# Antibody Fv substitutions at the interface with CyaY

Target, the iron-sulfur cluster assembly protein CyaY from a Betaproteobacteria bacterium: MTETEFLDRAATVWDAIERKVDAWSRNDDTEVESGRHGPVLELEFPSGRKLVLNLQTPMQQIWLASPRGAFHFGWREGAWIDTRSGLDFWKVFLEQASLEAGQRLADTD

Starting antibody Fv: VH: EVQLVESGGDLVKPGGSLKLSCAASGFTFSDYHMSWVRQTPDKRLEWVATIYDEEGYIYYPDTVKGRFTISRDNAKNTLYLQMSSLKSEDTAMYYCTRDDWGSEDWLNLKSYWGQGTSVTVSS VL: NIMMTQSPSSLAVSAGEKVTMNCKSSQSLSYGYFGNNFLAWYQQKPGQSPKLLIYWVSRRASGVPDRFTGSGSGTDFTLTISSVQTEDLAVYYCHQYDNNGRWTFGGGTKLEIK

In silico complex, binder last:
């Protein structure tokens, strides 16, 4: 995968996350604040706890940090897959976000 | 509490070899990217090598590629730099640094550099 | 190859004065969609190793006083010390981390206190 392809795919993920956050604020009464510092995307939940996403461009990975641990996703066969667990990014992300929100968050676009 | 201690710096002749070590403590060593950065006598800082996690992502600038090898032993919490074909331009203070970019807490980055080990390449 | 150029190479000021230092990259550090530059500032006091002050252009590292402010975009970046203290005597380096994992440092700005 070229660097340009990696960045384009990562941008798609960032866009999808921000759309989900907006939907959660409107439809699930979960006020999540998002902020960016370069490639770092910070999500702050009402508890004050955070999910943080970052790029590791030299490794072509998306990294997610939560209060429970870190996850490292590589592009494999059309999906972002955690290098340790083999779990899909969206499954991990929604689980971690639901845990921080104290409720099951919808997988909406 | 985080400590990085470099060792192995010496006076060597051009064409010689030297191995530097960096002993790490106060953190889970295997969770971090590690780098060598050198400071030349004119006080310029130059990146020398990076080893990303245990998956073996390793990067060098062209100035040392093929001559220097970075490695790590996570069981001993130790970073290494094997230098060969040394030149007078390699004369510098060599710093071991922890790169918090790869940590889970990169919104609260801190600087962790050792005190350096001195390498002099002279006839 | 991205080159980083700092100016001035040195300056001397009295305690309490405002100081601004510049760092210029040979290429834009803005990378499209993600927009922001990975740019940092380091402080090296006499006899010490470098210490991170600012990263992501403007975010202060933990424990760095509010008098230190980073700003800039594209090719032009600044470090400002709003009211210089005697302990700020140091050489200041800008640093960038490019998309290929390469690190580049500026030549440094030496700050002296009169």
């Amino acid at each position: 995968m070229t660097e340009t392809e990696f960045l384009d795919r990562a941008a798609t993920v960032w866009d999808a996350i921000e759309r989900k956050v907006d939907a959660w604020s409107r439809n699930d009464d979960t006020e999540v604040e998002s902020g960016r510092h370069g490639p770092v995307l910070e999500l702050e939940f009402p508890s004050g706890r955070k999910l943080v996403l970052n790029l590791q461009t030299p490794m072509q990975q998306i990294w997610l940090a939560s209060p429970r641990g870190a996850f490292h996703f590589g592009w494999r066969e059309g999906a972002w897959i955690d290098t340790r667990s083999g779990l899909d990014f969206w499954k991990v992300f929604l689980e971690q976000a639901s845990l921080e929100a104290g409720q099951r968050l919808a997988d909406t676009d | 509490e985080v400590q990085l201690v470099e060792s192995g710096g010496d006076l060597v002749k051009p064409g010689g070899s030297l191995k530097l070590s960096c002993a790490a403590s106060g953190f889970t060593f295997s969770d971090y990217h590690m780098s060598w950065v050198r400071q030349t006598p004119d006080k310029r800082l130059e990146w020398v090598a990076t080893i990303y996690d245990e998956e073996g992502y390793i990067y060098y600038p062209d100035t040392v590629k093929g001559r220097f090898t970075i490695s790590r032993d996570n069981a001993k919490n130790t970073l290494y730099l094997q230098m060969s074909s040394l030149k007078s331009e390699d004369t510098a203070m060599y710093y071991c640094t922890r790169d918090d970019w790869g940590s889970e807490d990169w919104l609260n980055l801190k600087s962790y550099w050792g005190q350096g080990t001195s390498v002099t390449v002279s006839s | 190859n991205i080159m980083m150029t700092q100016s001035p190479s040195s300056l001397a000021v009295s305690a309490g004065e405002k100081v601004t230092m510049n760092c210029k990259s040979s290429q834009s550090l803005s990378y499209g969609y993600f927009g922001n530059n990975f740019l940092a500032w380091y402080q090296q006091k006499p006899g010490q190793s470098p210490k991170l002050l600012i990263y992501w252009v403007s975010r202060r590292a933990s424990g760095v006083p509010d008098r230190f402010t980073g700003s800039g975009s594209g090719t032009d970046f600044t470090l400002t010390i709003s009211s210089v203290q005697t302990e700020d005597l140091a050489v200041y380096y800008c640093h960038q981390y490019d998309n290929n994992g390469r690190w580049t440092f500026g030549g440094g700005t030496k700050l002296e206190i009169k």

The site spanned a β-sheet face (Val40, Val52, Asn54, Trp63), the N-terminal helix (Glu3 to Asp15) and a short helical turn (Thr57 to Met59). Binder residues are labelled VH or VL and numbered sequentially along each chain; unlabelled residues belong to the target. All structures and binding effects described here, however plausible, are predictions and were not measured.

## The heavy-chain loops and their light-chain neighbours

Round 1 applied VH W106L/VL N99D to the starting design. VH Trp106 lay across the sheet from Val40 to Trp63, and VL Asn99 hydrogen-bonded to Glu3. Predicted binding was reduced, and the start remained the current lead. The variant could not be placed reliably, so contacts offered no explanation.

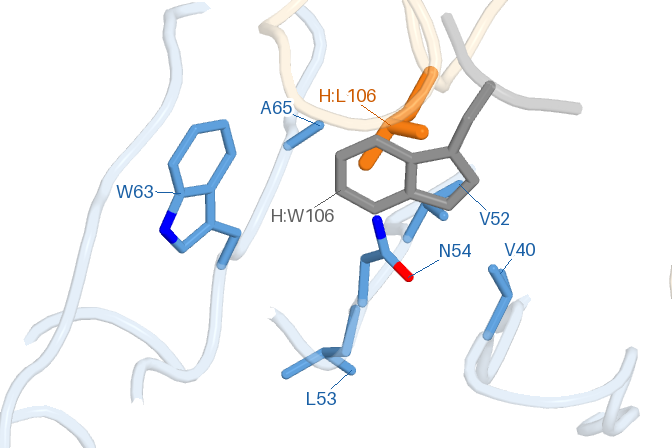
VH W106L is shown near Val40, Val52 and Trp63, with the old side chain gray, the new one orange and target residues blue. These views use one predicted model apiece and draw its polar contacts as dashes; the description keeps to bonds found in a majority of the models.

Round 2 tested VH E55T/Y57F. VH Glu55 only grazed Met59, while VH Tyr57 rested against it. The pair came out behind in the prediction. Its position on the target was uncertain, leaving the cause open.

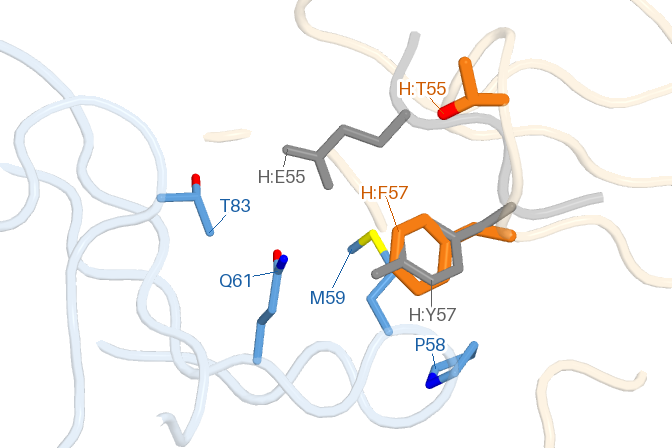
VH E55T/Y57F is shown beside Pro58 and Met59.

Round 3 combined VH Y57W/VL Y33M. VH Tyr57 contacted Met59, and VL Tyr33 lay against Ala11 and Trp14 while hydrogen-bonding to Asp15 and Arg36. The modelled interaction became much weaker, with no dependable pose. Methionine cannot reproduce the hydrogen bonds of a tyrosine hydroxyl, which may have contributed.

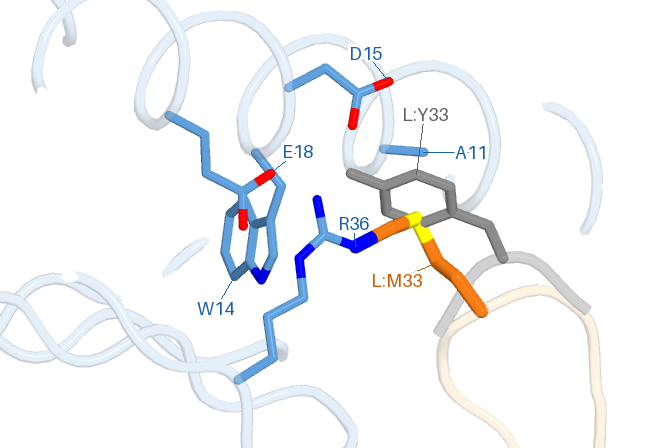
VL Y33M is shown with Ala11, Trp14, Asp15 and Arg36.

In round 4, VH W106L/VL N100Y replaced the tryptophan on the sheet and an asparagine that scarcely reached Glu3. Predicted binding was improved, and this became the current lead. VH Leu106 kept a smaller footprint on Val52 and Asn54, and VL Tyr100 packed against Glu3 and hydrogen-bonded to it. Elsewhere, VL Arg59 gained a salt bridge with Glu42 and VL Phe38 met Val40, while VH Tyr59 lost its hydrogen bond to the Pro58 backbone. Since the same leucine had featured in round 1, the longer reach of tyrosine was a plausible source of the gain.

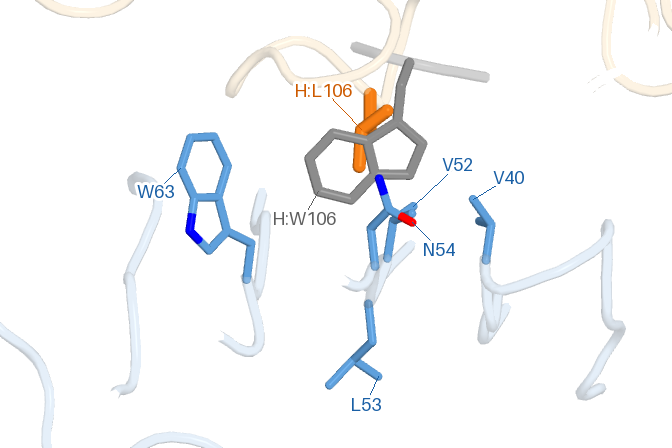
VH W106L is shown over Val52, Asn54 and Trp63.

## The Met59 region and the N-terminal helix

Round 5 introduced VH D53I/E54D at two positions that had no persistent target contact. The pair was computed to be favorable and was carried forward. VH Ile53 packed against Met59 and Trp63, VH Asp54 also met Met59, and VH His33 gained a hydrogen bond to Gln56. Exchanging a carboxylate for a branched hydrocarbon probably suited this nonpolar patch, although the two substitutions were not separated.

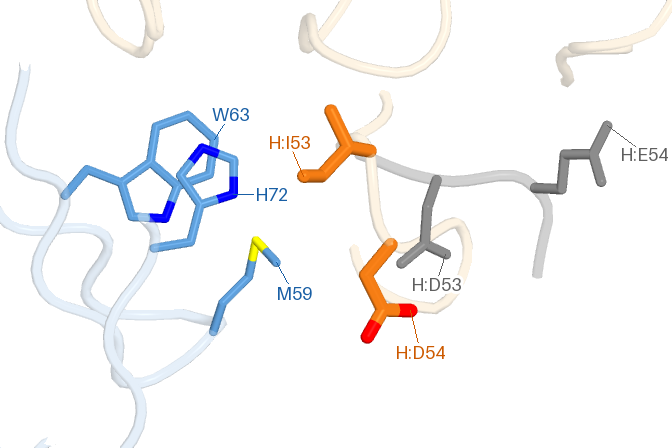
VH D53I/E54D is shown next to Met59 and Trp63.

Round 6 tested VL Y33L/R59G. VL Tyr33 contacted Ala11 and hydrogen-bonded to Asp15, and VL Arg59 paired with Glu42 despite lying near the positive Lys50. The variant fell far behind the current lead in the prediction. VL Leu33 retained Ala11 and a backbone hydrogen bond to Arg36 but lost Asp15, and VL Gly59 made no lasting contact. Removing two polar anchors at once was the likely cost.

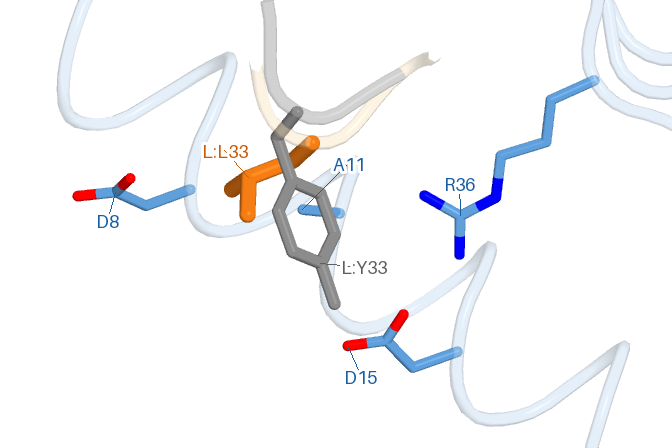
VL Y33L is shown with Ala11, Asp15 and Arg36.

In round 7, VL F34M/Y100N altered the phenylalanine seated among Leu7, Ala10, Ala11, Trp14 and Leu55, along with the tyrosine contacting Glu3 and Pro58. Predicted binding was sharply reduced. VL Met34 merely brushed Leu7, and VL Asn100 lost the Glu3 hydrogen bond. A flexible methionine apparently filled the hydrophobic pocket less well than a flat ring, though either substitution could have dominated.

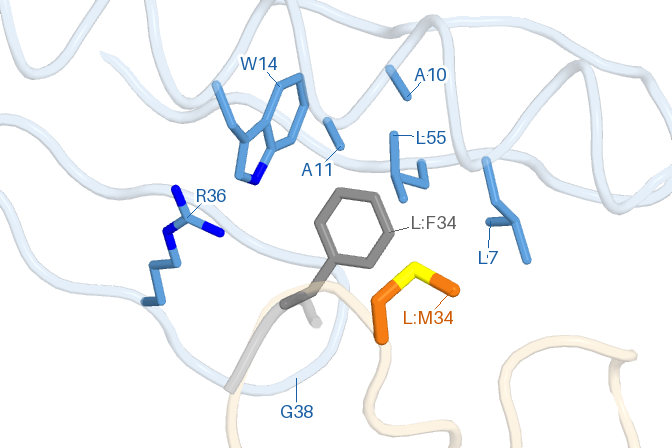
VL F34M is shown among Leu7, Ala10, Trp14 and Leu55.

## Around Thr57, Pro58 and the adjoining sheet

Round 8 paired VH Y52F/VL N99D. VH Tyr52 packed on Pro58 and Met59, and VL Asn99 by now hydrogen-bonded to Thr57. The variant was superior by the score and became the current lead. VH Phe52 kept both contacts, suggesting that the hydroxyl was dispensable, and VL Asp99 added packing to the Thr57 hydrogen bond. Aspartate may have suited this position better beside a threonine hydroxyl than in round 1, when the position faced the negative Glu3.

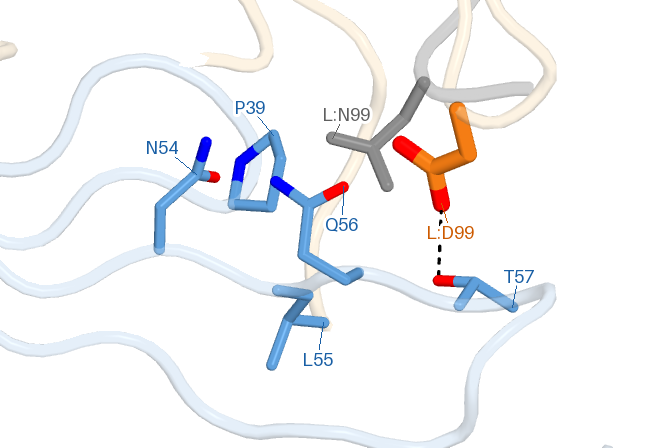
VL N99D is shown beside Gln56 and Thr57.

Round 9 enlarged two small residues with VH S103W/VL G35M. The serine had lightly touched Trp63, and the glycine Gly38 and Pro39. The modelled interaction got weaker. VH Trp103 did pack on Trp63, but VL Met35 added nothing, and VH Gly102, Glu104 and Leu106 lost contacts with Gln56, Trp63 and Asn54, respectively. The added bulk probably displaced CDR-H3.

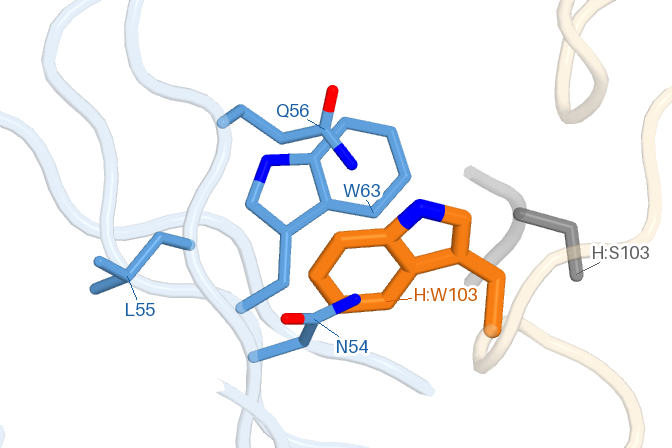
VH S103W is shown near Asn54, Gln56 and Trp63.

Round 10 made VH Y57H/VL Y100V. Both tyrosines contacted Pro58, with the VH residue also touching Met59 and the VL residue bonding to Glu3. This combination was computed to be unfavorable. VH His57 kept its packing and added a hydrogen bond to the Pro58 backbone, whereas VL Val100 retained only Pro58. The new bond evidently did not offset the loss of Glu3 and of packing elsewhere on Val40 and Thr57.

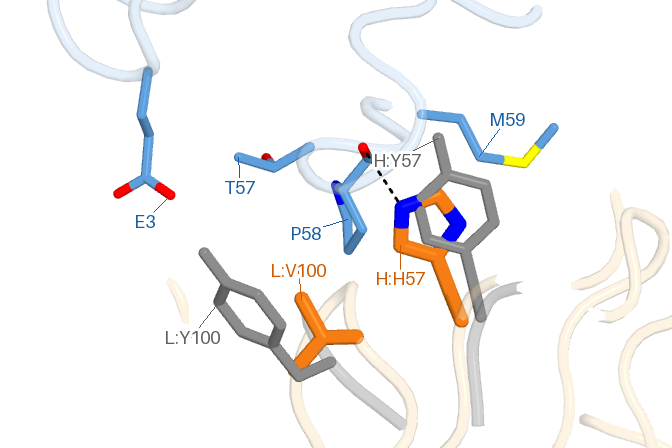
VH Y57H/VL Y100V is shown with Glu3, Pro58 and Met59.

In round 11, VH L107H/VL W56Q replaced a leucine nestled between Lys50–Val52 and Ala65–Pro67, and a tryptophan lying on His37 and Val40. The result was far inferior by the score, and no trustworthy pose emerged. Putting polar side chains at two largely hydrophobic contacts was a likely cause, but there were no contacts to confirm it.

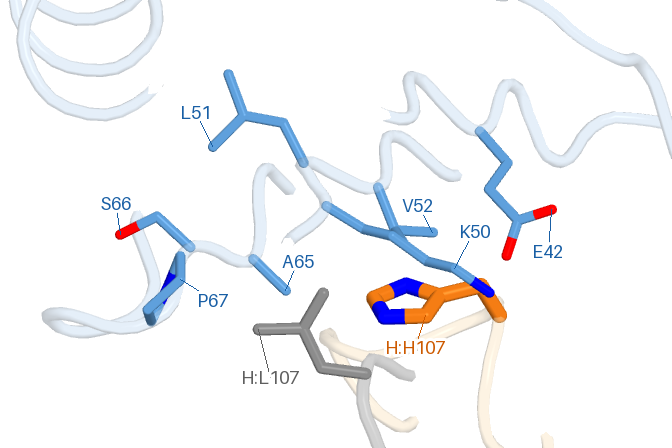
VH L107H, overlaid on the earlier design's pose, is shown with Lys50, Val52, Ala65 and Pro67.

Round 12 tested VL D99N/Y100S, changing the residues that hydrogen-bonded to Thr57 and Glu3. Predicted binding was reduced. VL Asn99 switched to the Leu55 backbone, VL Ser100 only skimmed Pro58, and VH Asp54 left Met59. Serine was presumably too short to stand in for tyrosine at Glu3.

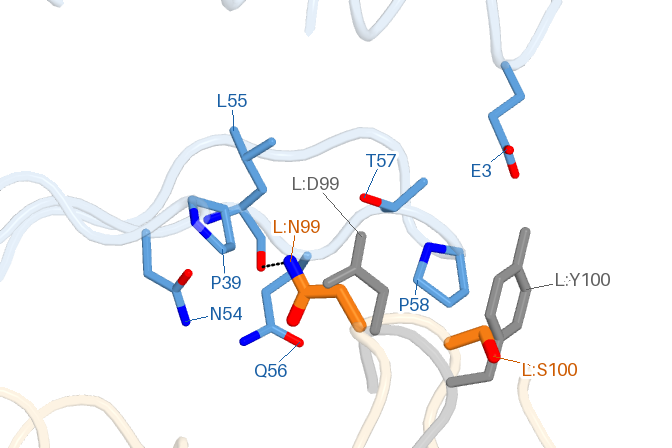
VL D99N/Y100S is shown with Glu3, Leu55, Thr57 and Pro58.

## CDR-H3 on the sheet and the flanking contacts

Round 13 applied VH L106G/VL D99P. The leucine covered Val40, Val52 and Asn54, and the aspartate engaged Thr57. The design came out behind in the prediction. VH Gly106 kept only a marginal contact with Val52, and VL Pro99 packed on Pro39 instead of Thr57. Although VL Tyr31 picked up a Thr57 hydrogen bond, VH Gly102 and Glu104 lost contacts, suggesting that CDR-H3 had loosened without the leucine.

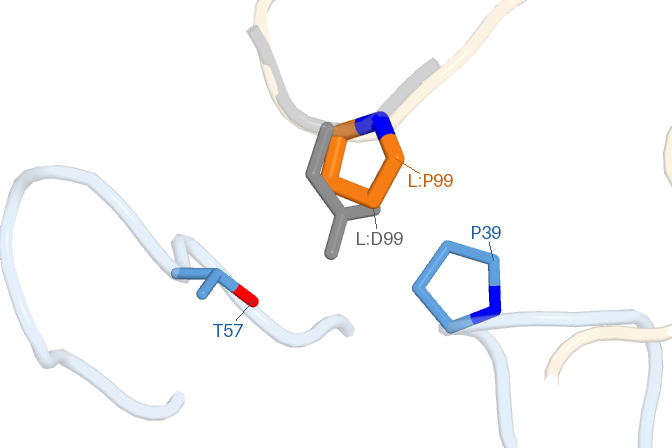
VL D99P is shown near Pro39 and Thr57.

In round 14, VH E104Y/L106R changed that leucine and a glutamate that packed on Trp63 and Ala70, hydrogen-bonded to His72 and formed a salt bridge with Arg84. The pair was computed to be strongly unfavorable. VH Tyr104 retained packing and made a backbone hydrogen bond to Asn54, but lost both His72 and Arg84. VH Arg106 left Val52, and VH Leu107 shifted toward His37 and Val40. Losing a charge pair while placing a charge on a largely nonpolar surface probably accounted for the drop.

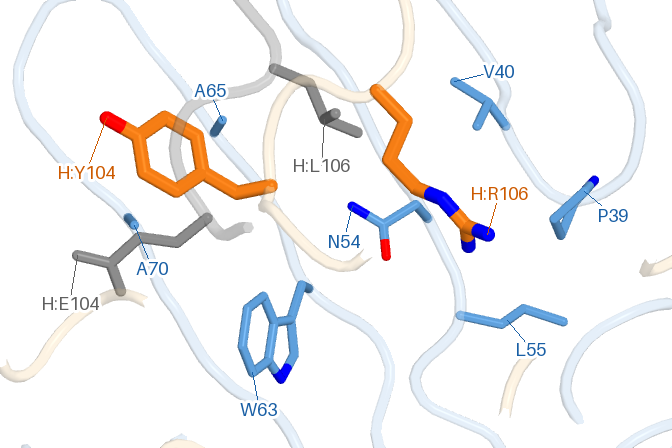
VH E104Y/L106R is shown with Val40, Asn54, Trp63 and Ala70.

Round 15 combined VL V57A/Y100N. The valine had no regular target contact, while the tyrosine engaged Glu3 and Pro58. The modelled interaction weakened greatly. VL Ala57 likewise stayed clear of the target, and VL Asn100 kept Pro58 but lost Glu3, as neighbouring loops rearranged their contacts. This pointed to the tyrosine, though an indirect effect of the valine on loop shape could not be excluded.

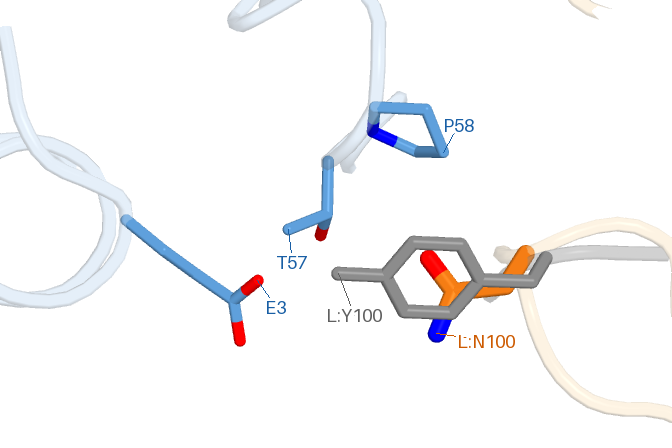
VL Y100N is shown with Glu3, Thr57 and Pro58.

Round 16 tested VH Y57R/L107I, replacing the tyrosine on Pro58 and Met59 and the leucine between Lys50–Val52 and Ala65–Pro67. The variant came out far behind in the prediction. VH Arg57 kept its packing and bonded to the Pro58 backbone, but VH Ile107 no longer reached Lys50 or Leu51. VH Leu106 also left Val40, and VL Tyr33 left Trp14. Isoleucine, which branches closer to the backbone, may have fitted poorly, although the arginine could share responsibility.

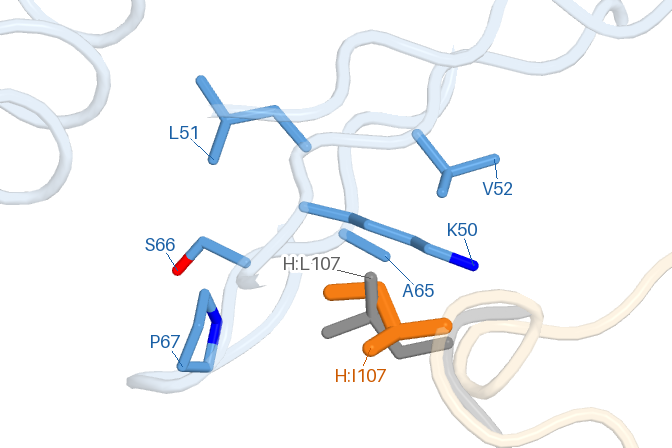
VH L107I is shown among Lys50, Leu51, Val52, Ala65 and Pro67.

## What the target wants from a binder

The best design was the lead from round 8, carrying VH Y52F/D53I/E54D/W106L and VL N99D/N100Y. Its predicted binding was much improved over the start, and its interface was modelled with confidence.

Final sequence: VH: EVQLVESGGDLVKPGGSLKLSCAASGFTFSDYHMSWVRQTPDKRLEWVATIFIDEGYIYYPDTVKGRFTISRDNAKNTLYLQMSSLKSEDTAMYYCTRDDWGSEDLLNLKSYWGQGTSVTVSS VL: NIMMTQSPSSLAVSAGEKVTMNCKSSQSLSYGYFGNNFLAWYQQKPGQSPKLLIYWVSRRASGVPDRFTGSGSGTDFTLTISSVQTEDLAVYYCHQYDDYGRWTFGGGTKLEIK

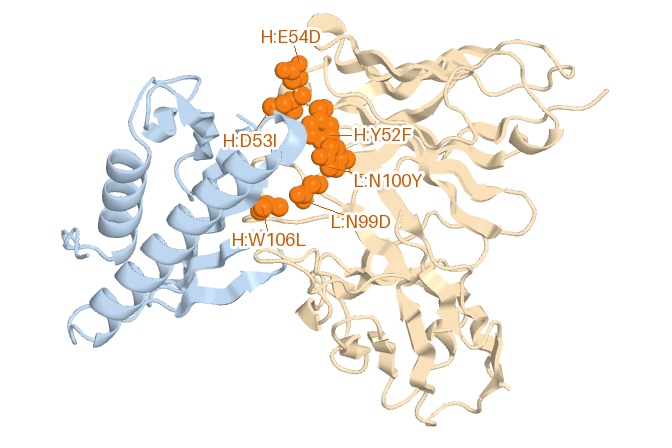
The whole complex is shown with the target pale blue, the binder pale orange and side chains that differ from the start as orange spheres.

Because substitutions came in pairs, individual preferences remained inferences. On the sheet, the predictions favored leucines at VH 106 and 107, tryptophan at VL 56, and complementary charges from VH Glu104 to Arg84 and VL Arg59 to Glu42. Around Pro58 and Met59, they favored rings at VH 52 and 57 and a hydrophobic side chain at VH 53, with VH Asp54 alongside and VL Asp99 bonded to Thr57. The N-terminal helix was best served by VL Phe34 in its hydrophobic pocket and by tyrosines at VL 33 and 100, which reached Asp15 and Glu3.

The predictions disfavored variants that shortened either VL tyrosine, removed the salt bridges, put polar or charged residues in place of the CDR-H3 leucines, or added bulk at VH 103 and VL 35. A new local contact generally did not pay when established contacts were lost with it.